Antibody mutations against an EexN family lipoprotein

The target is an EexN family lipoprotein from a Neisseriaceae bacterium: MKGKKMKKLSFLLVICMLTACSTKEKIYSMDEFRKDEALIKKVLKECSEMSFNDQLNSTNCARADEAQSEIDLQIITGKRRK

The starting antibody Fv, with heavy (H:) and light (L:) chains each numbered sequentially, is: VH: QVQLVQSGAEVKKPGSSVKVSCKASGGSINSLPISWVRQAPGQGLEWMGWIIPLAGRLNYAQKFQGRVIITADESSNTAYMELNSLKSEDTAVYYCAKGDFNDSDDDYPAGSDGLVIWGQGTMVTVSS VL: DIVLTQTPLSLPVSLGDQASISCRSSQSPLHSDGYTYLHWYLQKPGQSPKLLIYKVSERYSGVPDRFSGSGSGTDFTLKISRVEAEDLGVYFCSQVTFGRRTTFGAGTKLELK

Modelled complex:
């Protein structure tokens, strides 16, 4: 089946041609995620809006998920209050 | 050691809802991530979602998003899975299952170990 | 979703045979932590599934050493060196990736010829 396809190709193509063609997403380190729970939440929200294939191929999504999983473990083991 | 005991079989009509319970014994429901998996008769396994009650976190399989509600009740040591808008293809055995903590700190929590402890299953039959 | 394709779907054997079951994933289930959370389960008739192998090749406690798992990339294998009667049933591979999302293969029924 068809995922969302760009209609009005002229709008998106013009934006790509007039700006950098690639999105240079900042790639956060694990340390940056561990120190900033708001960043974890923000990135995970962005990830939930991607297709699953895009999520699987996103370094930020994998790292944010790992950082959140570390917090979950800390709560489960009593090392942190929820 | 930890055991998961599920509620009994149910027969439902299309369009209705079912809520299956999963009571833990030998350990707290709060200290355990709980997954829900179903199996239609003669078919394979299908993951539905998980909950980590103490952390207040959950996730649903995309197929069930909008129809499934997974909850946990600390006071009764019980997890629940509710499936709404039932269809005949929802006829299945529904399992709750638990992963286990690995004793290796470097393994957790990026992925889970496999599902080690399983409830006995709850047959839900959807027919008119 | 990562799709897991098991082959064969039915594997007739005689007791004492070697058996080999394949699980192929639609894309690598390698997690960013460097581990592959690919697991194998056996479901005997009328029972809940039981974990046999986790993380590709690790035998769960109490699983006999005639069971071995291997693989990398998108291709994974469960082998049974000498099939015994208690090994009969349906074998499922599973994987866990981003968001602790799980998918299962369709299963391989190990049965007597």
């Amino acid at each position: 089946m068809k995922g969302k396809k760009m209609k009005k190709l002229s709008f998106l193509l013009v934006i790509c041609m007039l700006t950098a063609c690639s999105t240079k997403e900042k790639i956060y380190s694990m340390d940056e995620f561990r120190k900033d729970e708001a960043l974890i939440k923000k990135v995970l929200k962005e990830c939930s809006e991607m297709s699953f294939n895009d999520q699987l191929n996103s370094t930020n999504c994998a790292r944010a998920d790992e950082a959140q999983s570390e917090i979950d473990l800390q709560i489960i083991t009593g090392k942190r209050r929820k | 050691q930890v055991q998961l005991v599920q509620s009994g079989a149910e027969v439902k009509k299309p369009g209705s809802s079912v809520k299956v319970s999963c009571k833990a014994s030998g350990g707290s429901i709060n200290s355990l991530p709980i997954s829900w998996v179903r199996q239609a008769p003669g078919q394979g396994l299908e993951w539905m979602g998980w909950i980590i009650p103490l952390a207040g976190r959950l996730n649903y399989a995309q197929k069930f998003q909008g129809r499934v509600i997974i909850t946990a009740d600390e006071s009764s040591n019980t997890a629940y899975m509710e499936l709404n808008s039932l269809k005949s293809e929802d006829t299945a055995v529904y399992y709750c299952a638990k992963g286990d903590f690995n004793d290796s700190d470097d393994d957790y929590p990026a992925g889970s170990d496999g599902l080690v402890i399983w409830g006995q299953g709850t047959m839900v039959t959807v027919s008119s | 979703d990562i799709v897991l394709t098991q082959t064969p779907l039915s594997l007739p054997v005689s007791l004492g045979d070697q058996a080999s079951i394949s699980c192929r994933s639609s894309q690598s289930p390698l997690h960013s932590d460097g581990y592959t959370y690919l697991h194998w389960y056996l479901q005997k008739p009328g029972q809940s599934p039981k974990l046999l192998i986790y993380k590709v090749s690790e035998r769960y406690s109490g699983v006999p050493d005639r069971f071995s798992g291997s693989g990398s990339g998108t291709d994974f294998t469960l082998k049974i060196s000498r099939v015994e009667a208690e090994d009969l049933g349906v074998y499922f591979c599973s994987q866990v990736t981003f968001g602790r999302r799980t998918t299962f293969g369709a299963g391989t029924k190990l049965e007597l010829k």

All structures here, and every gain, loss or lack of change in binding, are computed rather than measured.

How does L:Phe98Lys with L:Arg101Ile rate as a change to the starting design, the first reference?

Prediction: Harmful, most likely. In CDR-L3, an aromatic ring gives way to a positive charge, and another positive charge to a branched hydrocarbon. Neither design has a reliable placement on the target, so contacts cannot explain the decline.

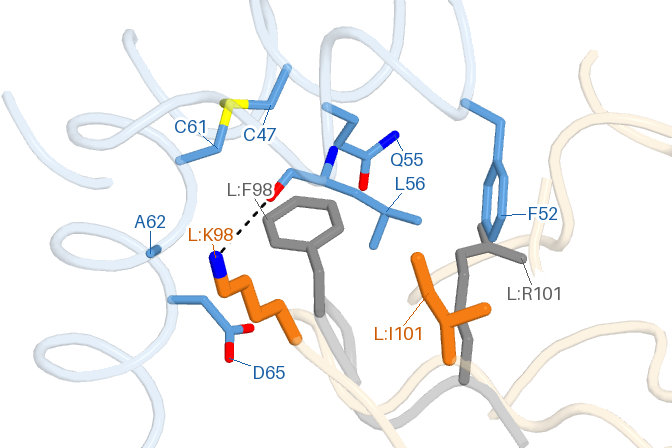
L:Phe98Lys and L:Arg101Ile with target residues including Phe52, Gln55 and Asp65, old side chains in gray, new ones in orange and the target in blue. Throughout, dashed lines are the polar contacts of just the one model drawn; the text follows the consensus of the predictions, so the two can differ.

True or false: compared with the reference, L:Asp33Asn with L:Arg100Gln changes binding very little.

Prediction: True. Neutral amides replace a negative charge in CDR-L1 and a positive one in CDR-L3, preserving the net charge. The placement remains uncertain, and the starting design stays the reference.

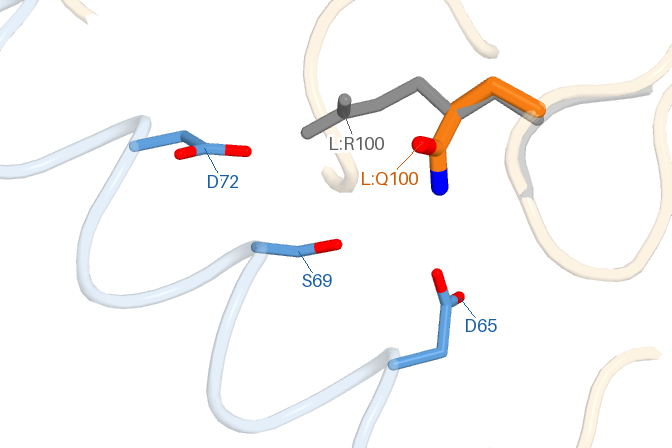
L:Arg100Gln with the target's Asp65, Ser69 and Asp72.

Which label fits L:Phe98His with L:Arg100Leu: beneficial, detrimental or neutral?

Prediction: Detrimental. CDR-L3 receives a smaller, more polar ring and trades a charge for a hydrophobic side chain. There are still no dependable contacts from which to infer a cause.

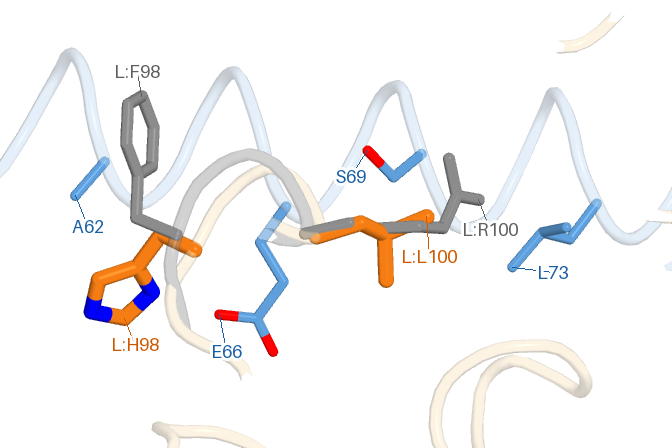
L:Phe98His and L:Arg100Leu with the target's Ala62, Glu66, Ser69 and Leu73, the old binder overlaid on the new pose.

Is the H:Leu54Trp, H:Pro109Gln mutant an improvement over the reference?

Prediction: No, it is a step backward. Tryptophan adds bulk to CDR-H2, while glutamine removes proline's backbone constraint from CDR-H3. The complex is too uncertain to show why this fares worse.

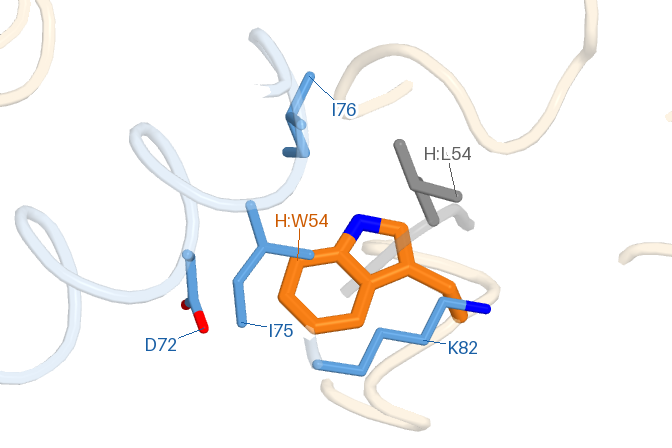
H:Leu54Trp with the target's Asp72, Ile75, Ile76 and Lys82.

Is this binder improved by H:Pro109Gly with L:Thr36Asp?

Prediction: It appears so, and a credible complex emerges. H:Gly109 in CDR-H3 only grazes the target's Leu73, and L:Asp36 in CDR-L1 makes no lasting contact. The benefit may be indirect, perhaps through loop shape, and cannot be assigned to either mutation. Both carry forward into the new reference.

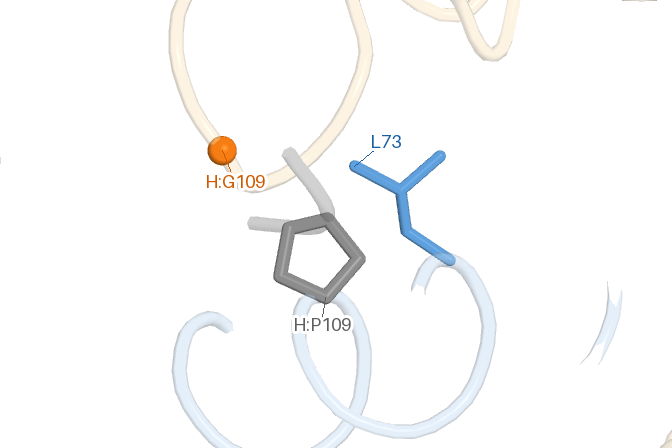
H:Pro109Gly with the target's Leu73, the old binder overlaid on the new pose.

Is it true that H:Ser31Arg with L:Phe98Tyr would impair recognition of the target?

Prediction: True, and severely. In the reference, H:Ser31 in CDR-H1 brushes the target's Ile76, while L:Phe98 lies against its Leu44, Cys47, Gln55, Cys61 and Asp65. The mutant has no reliable placement. A long, charged arginine may fit poorly beside isoleucine, or the ring's added hydroxyl may be awkward here; the pair does not separate these possibilities.

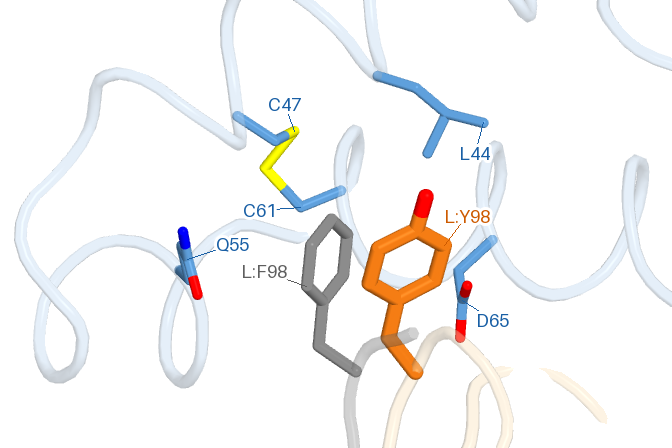
L:Phe98Tyr with the target's Leu44, Cys47, Gln55, Cys61 and Asp65, the mutant overlaid on the earlier pose.

How does H:Tyr108His with H:Gly109Pro rate as a change to binding?

Prediction: Harmful, most likely. These CDR-H3 neighbors each make only glancing contact with the target's Leu73 in the reference. With a smaller ring at one and the original proline back at the other, the placement becomes uncertain. Such light contacts explain little of the loss.

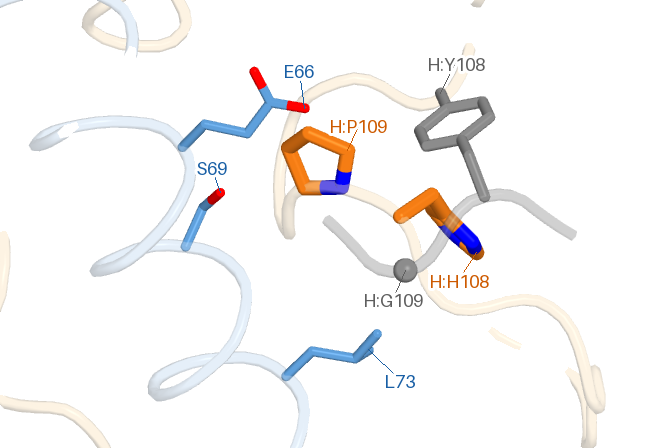
H:Tyr108His and H:Gly109Pro with the target's Glu66, Ser69 and Leu73.

True or false: L:Ser32Asp with L:Arg101Leu leaves binding much as it is in the reference.

Prediction: False; binding deteriorates sharply. L:Ser32 in CDR-L1 hydrogen bonds to the target's Glu66, and L:Arg101 to its Gln55, but the mutant has no dependable pose. Aspartate would bring a negative charge close to a glutamate, and leucine's side chain cannot hydrogen bond, so either could contribute.

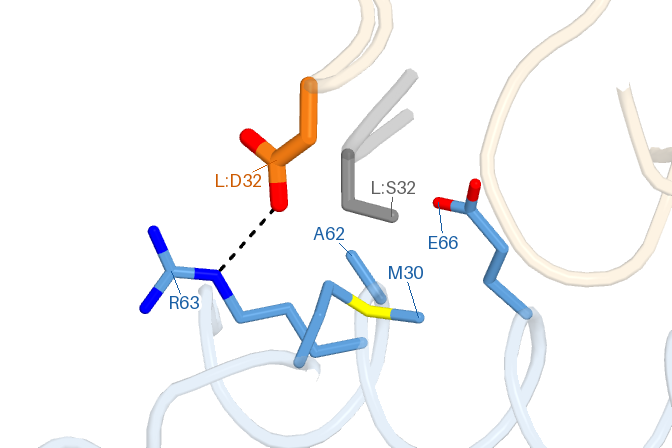
L:Ser32Asp with the target's Met30, Ala62, Arg63 and Glu66.

Is H:Ala55Val with H:Phe101Leu beneficial, detrimental or neutral?

Prediction: Detrimental. In CDR-H2, H:Ala55 rests against the target's Asp72 and Ile75, whereas valine keeps only Ile75. In CDR-H3, H:Phe101 covers the target's Leu73 and Ile76, which leucine merely skims, suggesting that this hydrophobic patch suits a broad ring. L:Arg100 also loses its salt bridge to the target's Asp72, and L:Phe98 its contact with Leu44.

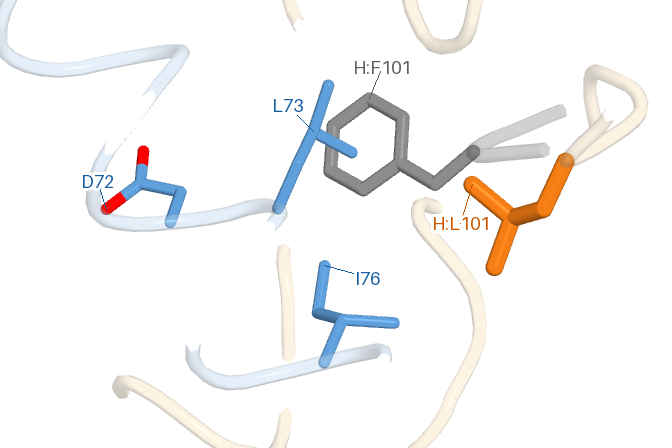
H:Phe101Leu with the target's Asp72, Leu73 and Ile76.

Does the H:Ala55Met, L:Asp33Tyr mutant improve on the reference?

Prediction: No, it falls behind. Like valine, methionine keeps the target's Ile75 but loses Asp72. L:Tyr33 leans on the target's Ala62 and Glu66, removing aspartate's like-charge encounter with Glu66 but also its backbone hydrogen bond there. H:Leu54 gains a backbone hydrogen bond with the target's Lys82, while H:Arg57 leaves Gln68. The losses apparently outweigh the gains.

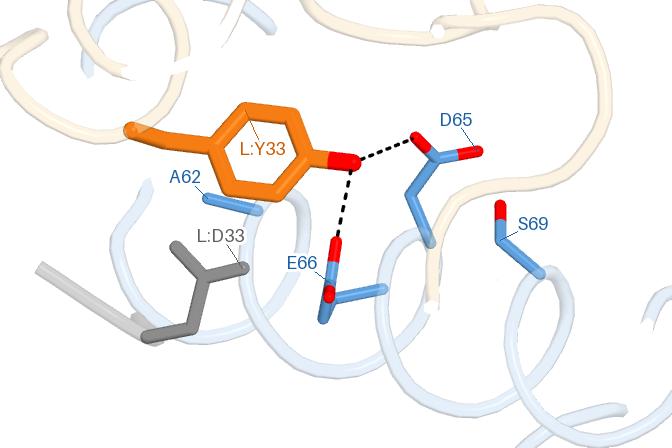
L:Asp33Tyr with the target's Ala62, Asp65, Glu66 and Ser69, the old binder overlaid on the new pose.

Is the binder improved by H:Arg57Tyr with L:Ser32Arg?

Prediction: It appears not; binding worsens greatly, and the placement becomes unreliable. H:Arg57 in CDR-H2 lies along the target's Gln68 and Asp72 and forms a salt bridge with the latter, which tyrosine cannot reproduce. Arginine at L:32 might seem suited to the target's Glu66, but it may be too large for the space where serine makes its hydrogen bond.

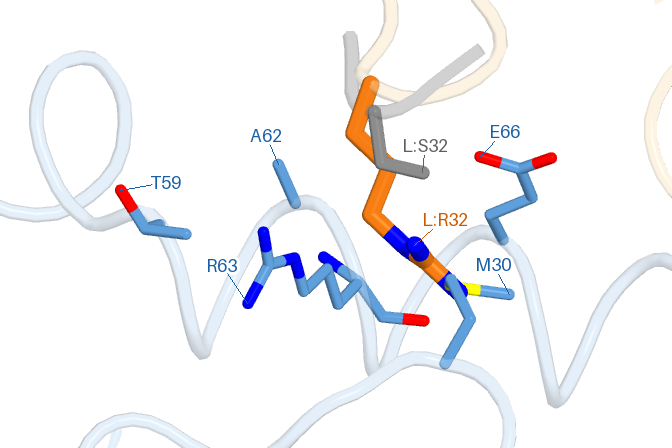
L:Ser32Arg with the target's Met30, Thr59, Ala62, Arg63 and Glu66, the mutant overlaid on the earlier pose.

Would H:Gly109Pro with H:Gly111Tyr impair recognition of the target?

Prediction: No; recognition would improve greatly. Where H:Gly109 only grazes the target's Leu73, proline settles against Leu73 and Gln74. H:Gly111 has no stable contact, but tyrosine reaches the target's Ser69 and Leu73. Both rings plausibly help bury that leucine and stiffen CDR-H3. H:Asp107 also gains a backbone hydrogen bond with the target's Gln74, H:Tyr108 meets Arg34, and L:Pro29 meets Leu56.

The same proline fares worse alongside H:Tyr108His, so its neighbors seem to matter. This mutant becomes the reference.

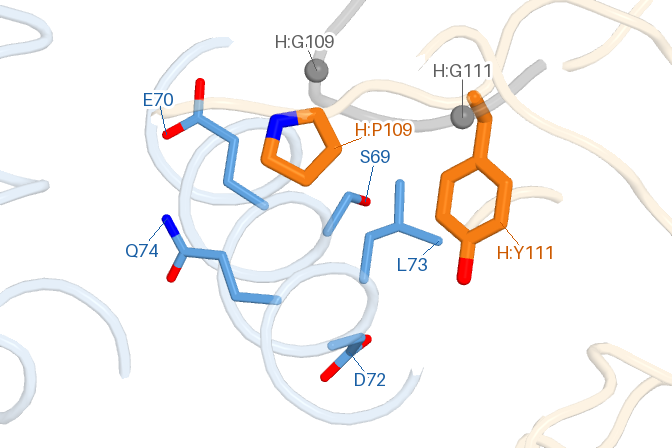
H:Gly109Pro and H:Gly111Tyr with the target's Ser69, Glu70, Asp72, Leu73 and Gln74.

How does H:Val116Asp with L:Phe98Tyr rate as a change to binding?

Prediction: Beneficial, most likely. Position H:116 in CDR-H3 makes no steady contact as either residue. L:Tyr98 keeps the target's Gln55, Cys61 and Asp65 but gives up Leu44 and Cys47. L:Ser32 gains contact with the target's Met30 and a backbone hydrogen bond with Glu66. Meanwhile H:Ala55 loses the target's Ile75, and L:Pro29 and L:Leu30 lose a contact and a backbone hydrogen bond, respectively, with Leu56.

This mixed exchange does not clearly explain the gain. Tyrosine is evidently tolerated here, which casts suspicion on H:Ser31Arg in the earlier pairing, though the background differs. Both mutations join the reference.

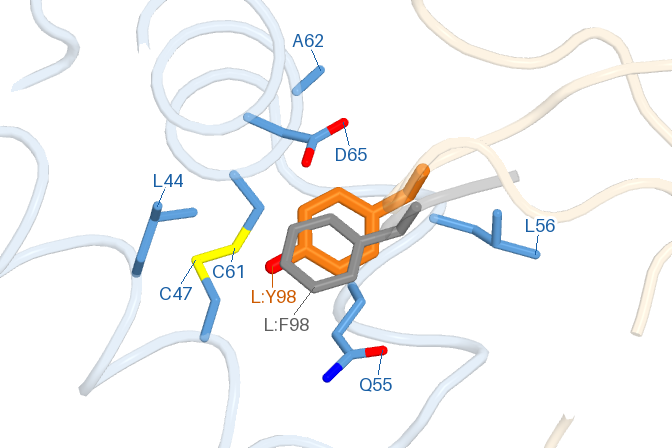
L:Phe98Tyr with target residues including Leu44, Cys47, Gln55, Cys61 and Asp65.

True or false: H:Leu54Met with L:Gly99Leu makes little difference to binding.

Prediction: False; binding deteriorates. Methionine retains leucine's contacts with the target's Ile75 and Ile76, and L:Leu99 retains glycine's backbone hydrogen bond with Asp65. Elsewhere, H:Ala55 regains the target's Ile75, and L:Leu30 trades Ser58 for Thr59 and a backbone hydrogen bond with Leu56. L:Ser32 loses the target's Met30 and its backbone hydrogen bond with Glu66. The cost may lie in this CDR-L1 rearrangement, since the mutated sites' own contacts do not explain it.

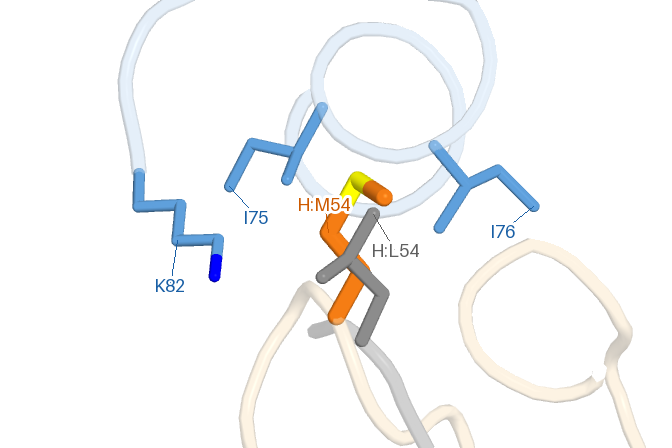
H:Leu54Met with the target's Ile75, Ile76 and Lys82.

Which label suits H:Leu54Gln with L:Tyr98Glu: beneficial, detrimental or neutral?

Prediction: Strongly detrimental. Polar glutamine only skims the target's Ile75 and Ile76, where leucine sits snugly, and grazes Lys82. L:Glu98 abandons tyrosine's site at the target's Gln55, Cys61 and Asp65, possibly repelled by the aspartate, and just brushes Ala62 and Glu66. The binder shifts: H:Pro33 and H:Ile52 lose the target's Ile76, and H:Ile52 also loses Asp72. New contacts, including a salt bridge from H:Arg57 to the target's Asp65, apparently fail to compensate.

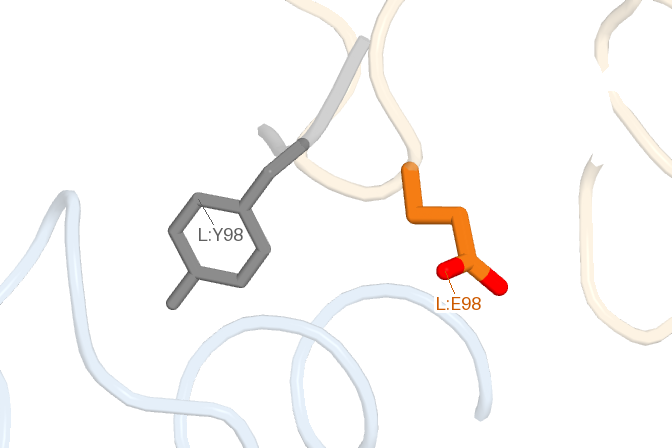
L:Tyr98Glu, with the old binder overlaid on the new pose and no target residue near enough to draw.

Is the H:Ser31Gln, H:Arg57Lys mutant an improvement over the reference?

Prediction: No, it is a large step backward. Glutamine, like serine, only brushes the target's Ile76. Lysine still touches the target's Asp72 but loses both the salt bridge and the contact with Gln68, suggesting that arginine's reach and flat guanidinium group matter beyond its charge. H:Ile52 also loses the target's Asp72, and L:Asp33 comes close to the like-charged Glu66.

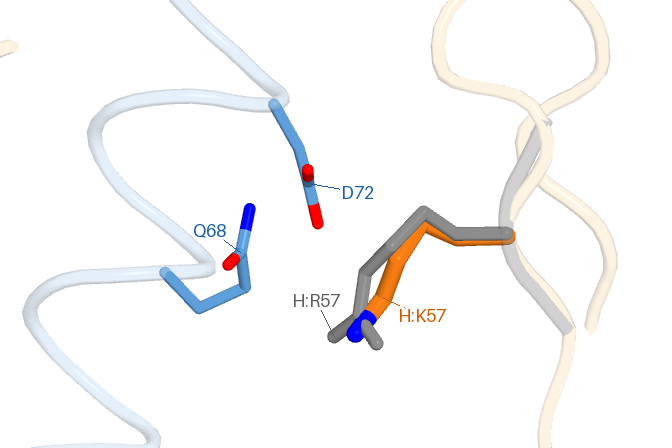
H:Arg57Lys with the target's Gln68 and Asp72.

The best design overall carries H:Gly111Tyr, H:Val116Asp, L:Thr36Asp and L:Phe98Tyr, with the original H:Pro109 restored. It has a confidently modelled interface and is predicted to bind far better than the starting design.

Its sequence is: VH: QVQLVQSGAEVKKPGSSVKVSCKASGGSINSLPISWVRQAPGQGLEWMGWIIPLAGRLNYAQKFQGRVIITADESSNTAYMELNSLKSEDTAVYYCAKGDFNDSDDDYPAYSDGLDIWGQGTMVTVSS VL: DIVLTQTPLSLPVSLGDQASISCRSSQSPLHSDGYDYLHWYLQKPGQSPKLLIYKVSERYSGVPDRFSGSGSGTDFTLKISRVEAEDLGVYFCSQVTYGRRTTFGAGTKLELK

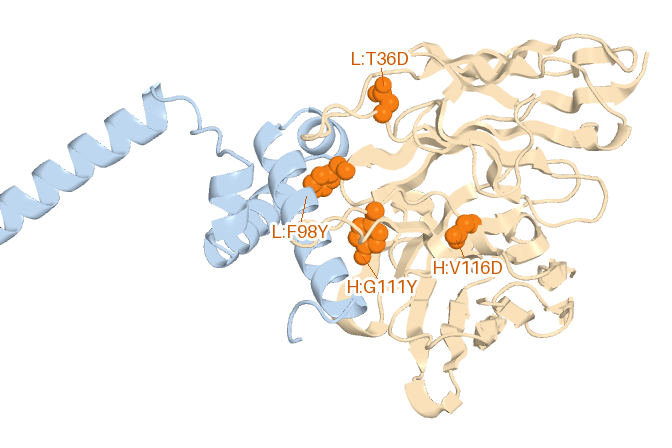
The whole final complex, with the target in pale blue, the binder in pale orange and side chains that differ from the start as orange spheres.

What does this target want from a binder? The predictions favor hydrophobic cover for the helical stretch holding its Leu73, Ile75 and Ile76. The rings of H:Phe101, H:Pro109 and H:Tyr111 gather on Leu73, while H:Pro33, H:Ile52, H:Leu54 and H:Phe101 cover Ile76, with H:Leu54 also reaching Ile75. Beside this patch, they favor arginine at H:57 to pair with the target's Asp72, and a small alanine at H:55.

On the light chain, they favor an aromatic ring at L:98 against the target's Gln55, Cys61 and Asp65, a small hydrogen-bonding serine at L:32 for Glu66, and glycine at L:99, whose backbone bonds to Asp65. L:Arg101 rests on the target's Phe52, and L:Ile2 and L:Thr97 on its Leu56.

The predictions disfavor charge at L:98 or L:32, larger residues at H:31 or H:55, smaller ones at H:101 or H:108, and the replacements tried for H:Leu54, H:Arg57 and L:Arg101, even the conservative lysine at H:57. Because every mutant changes two positions, each of these preferences is an inference.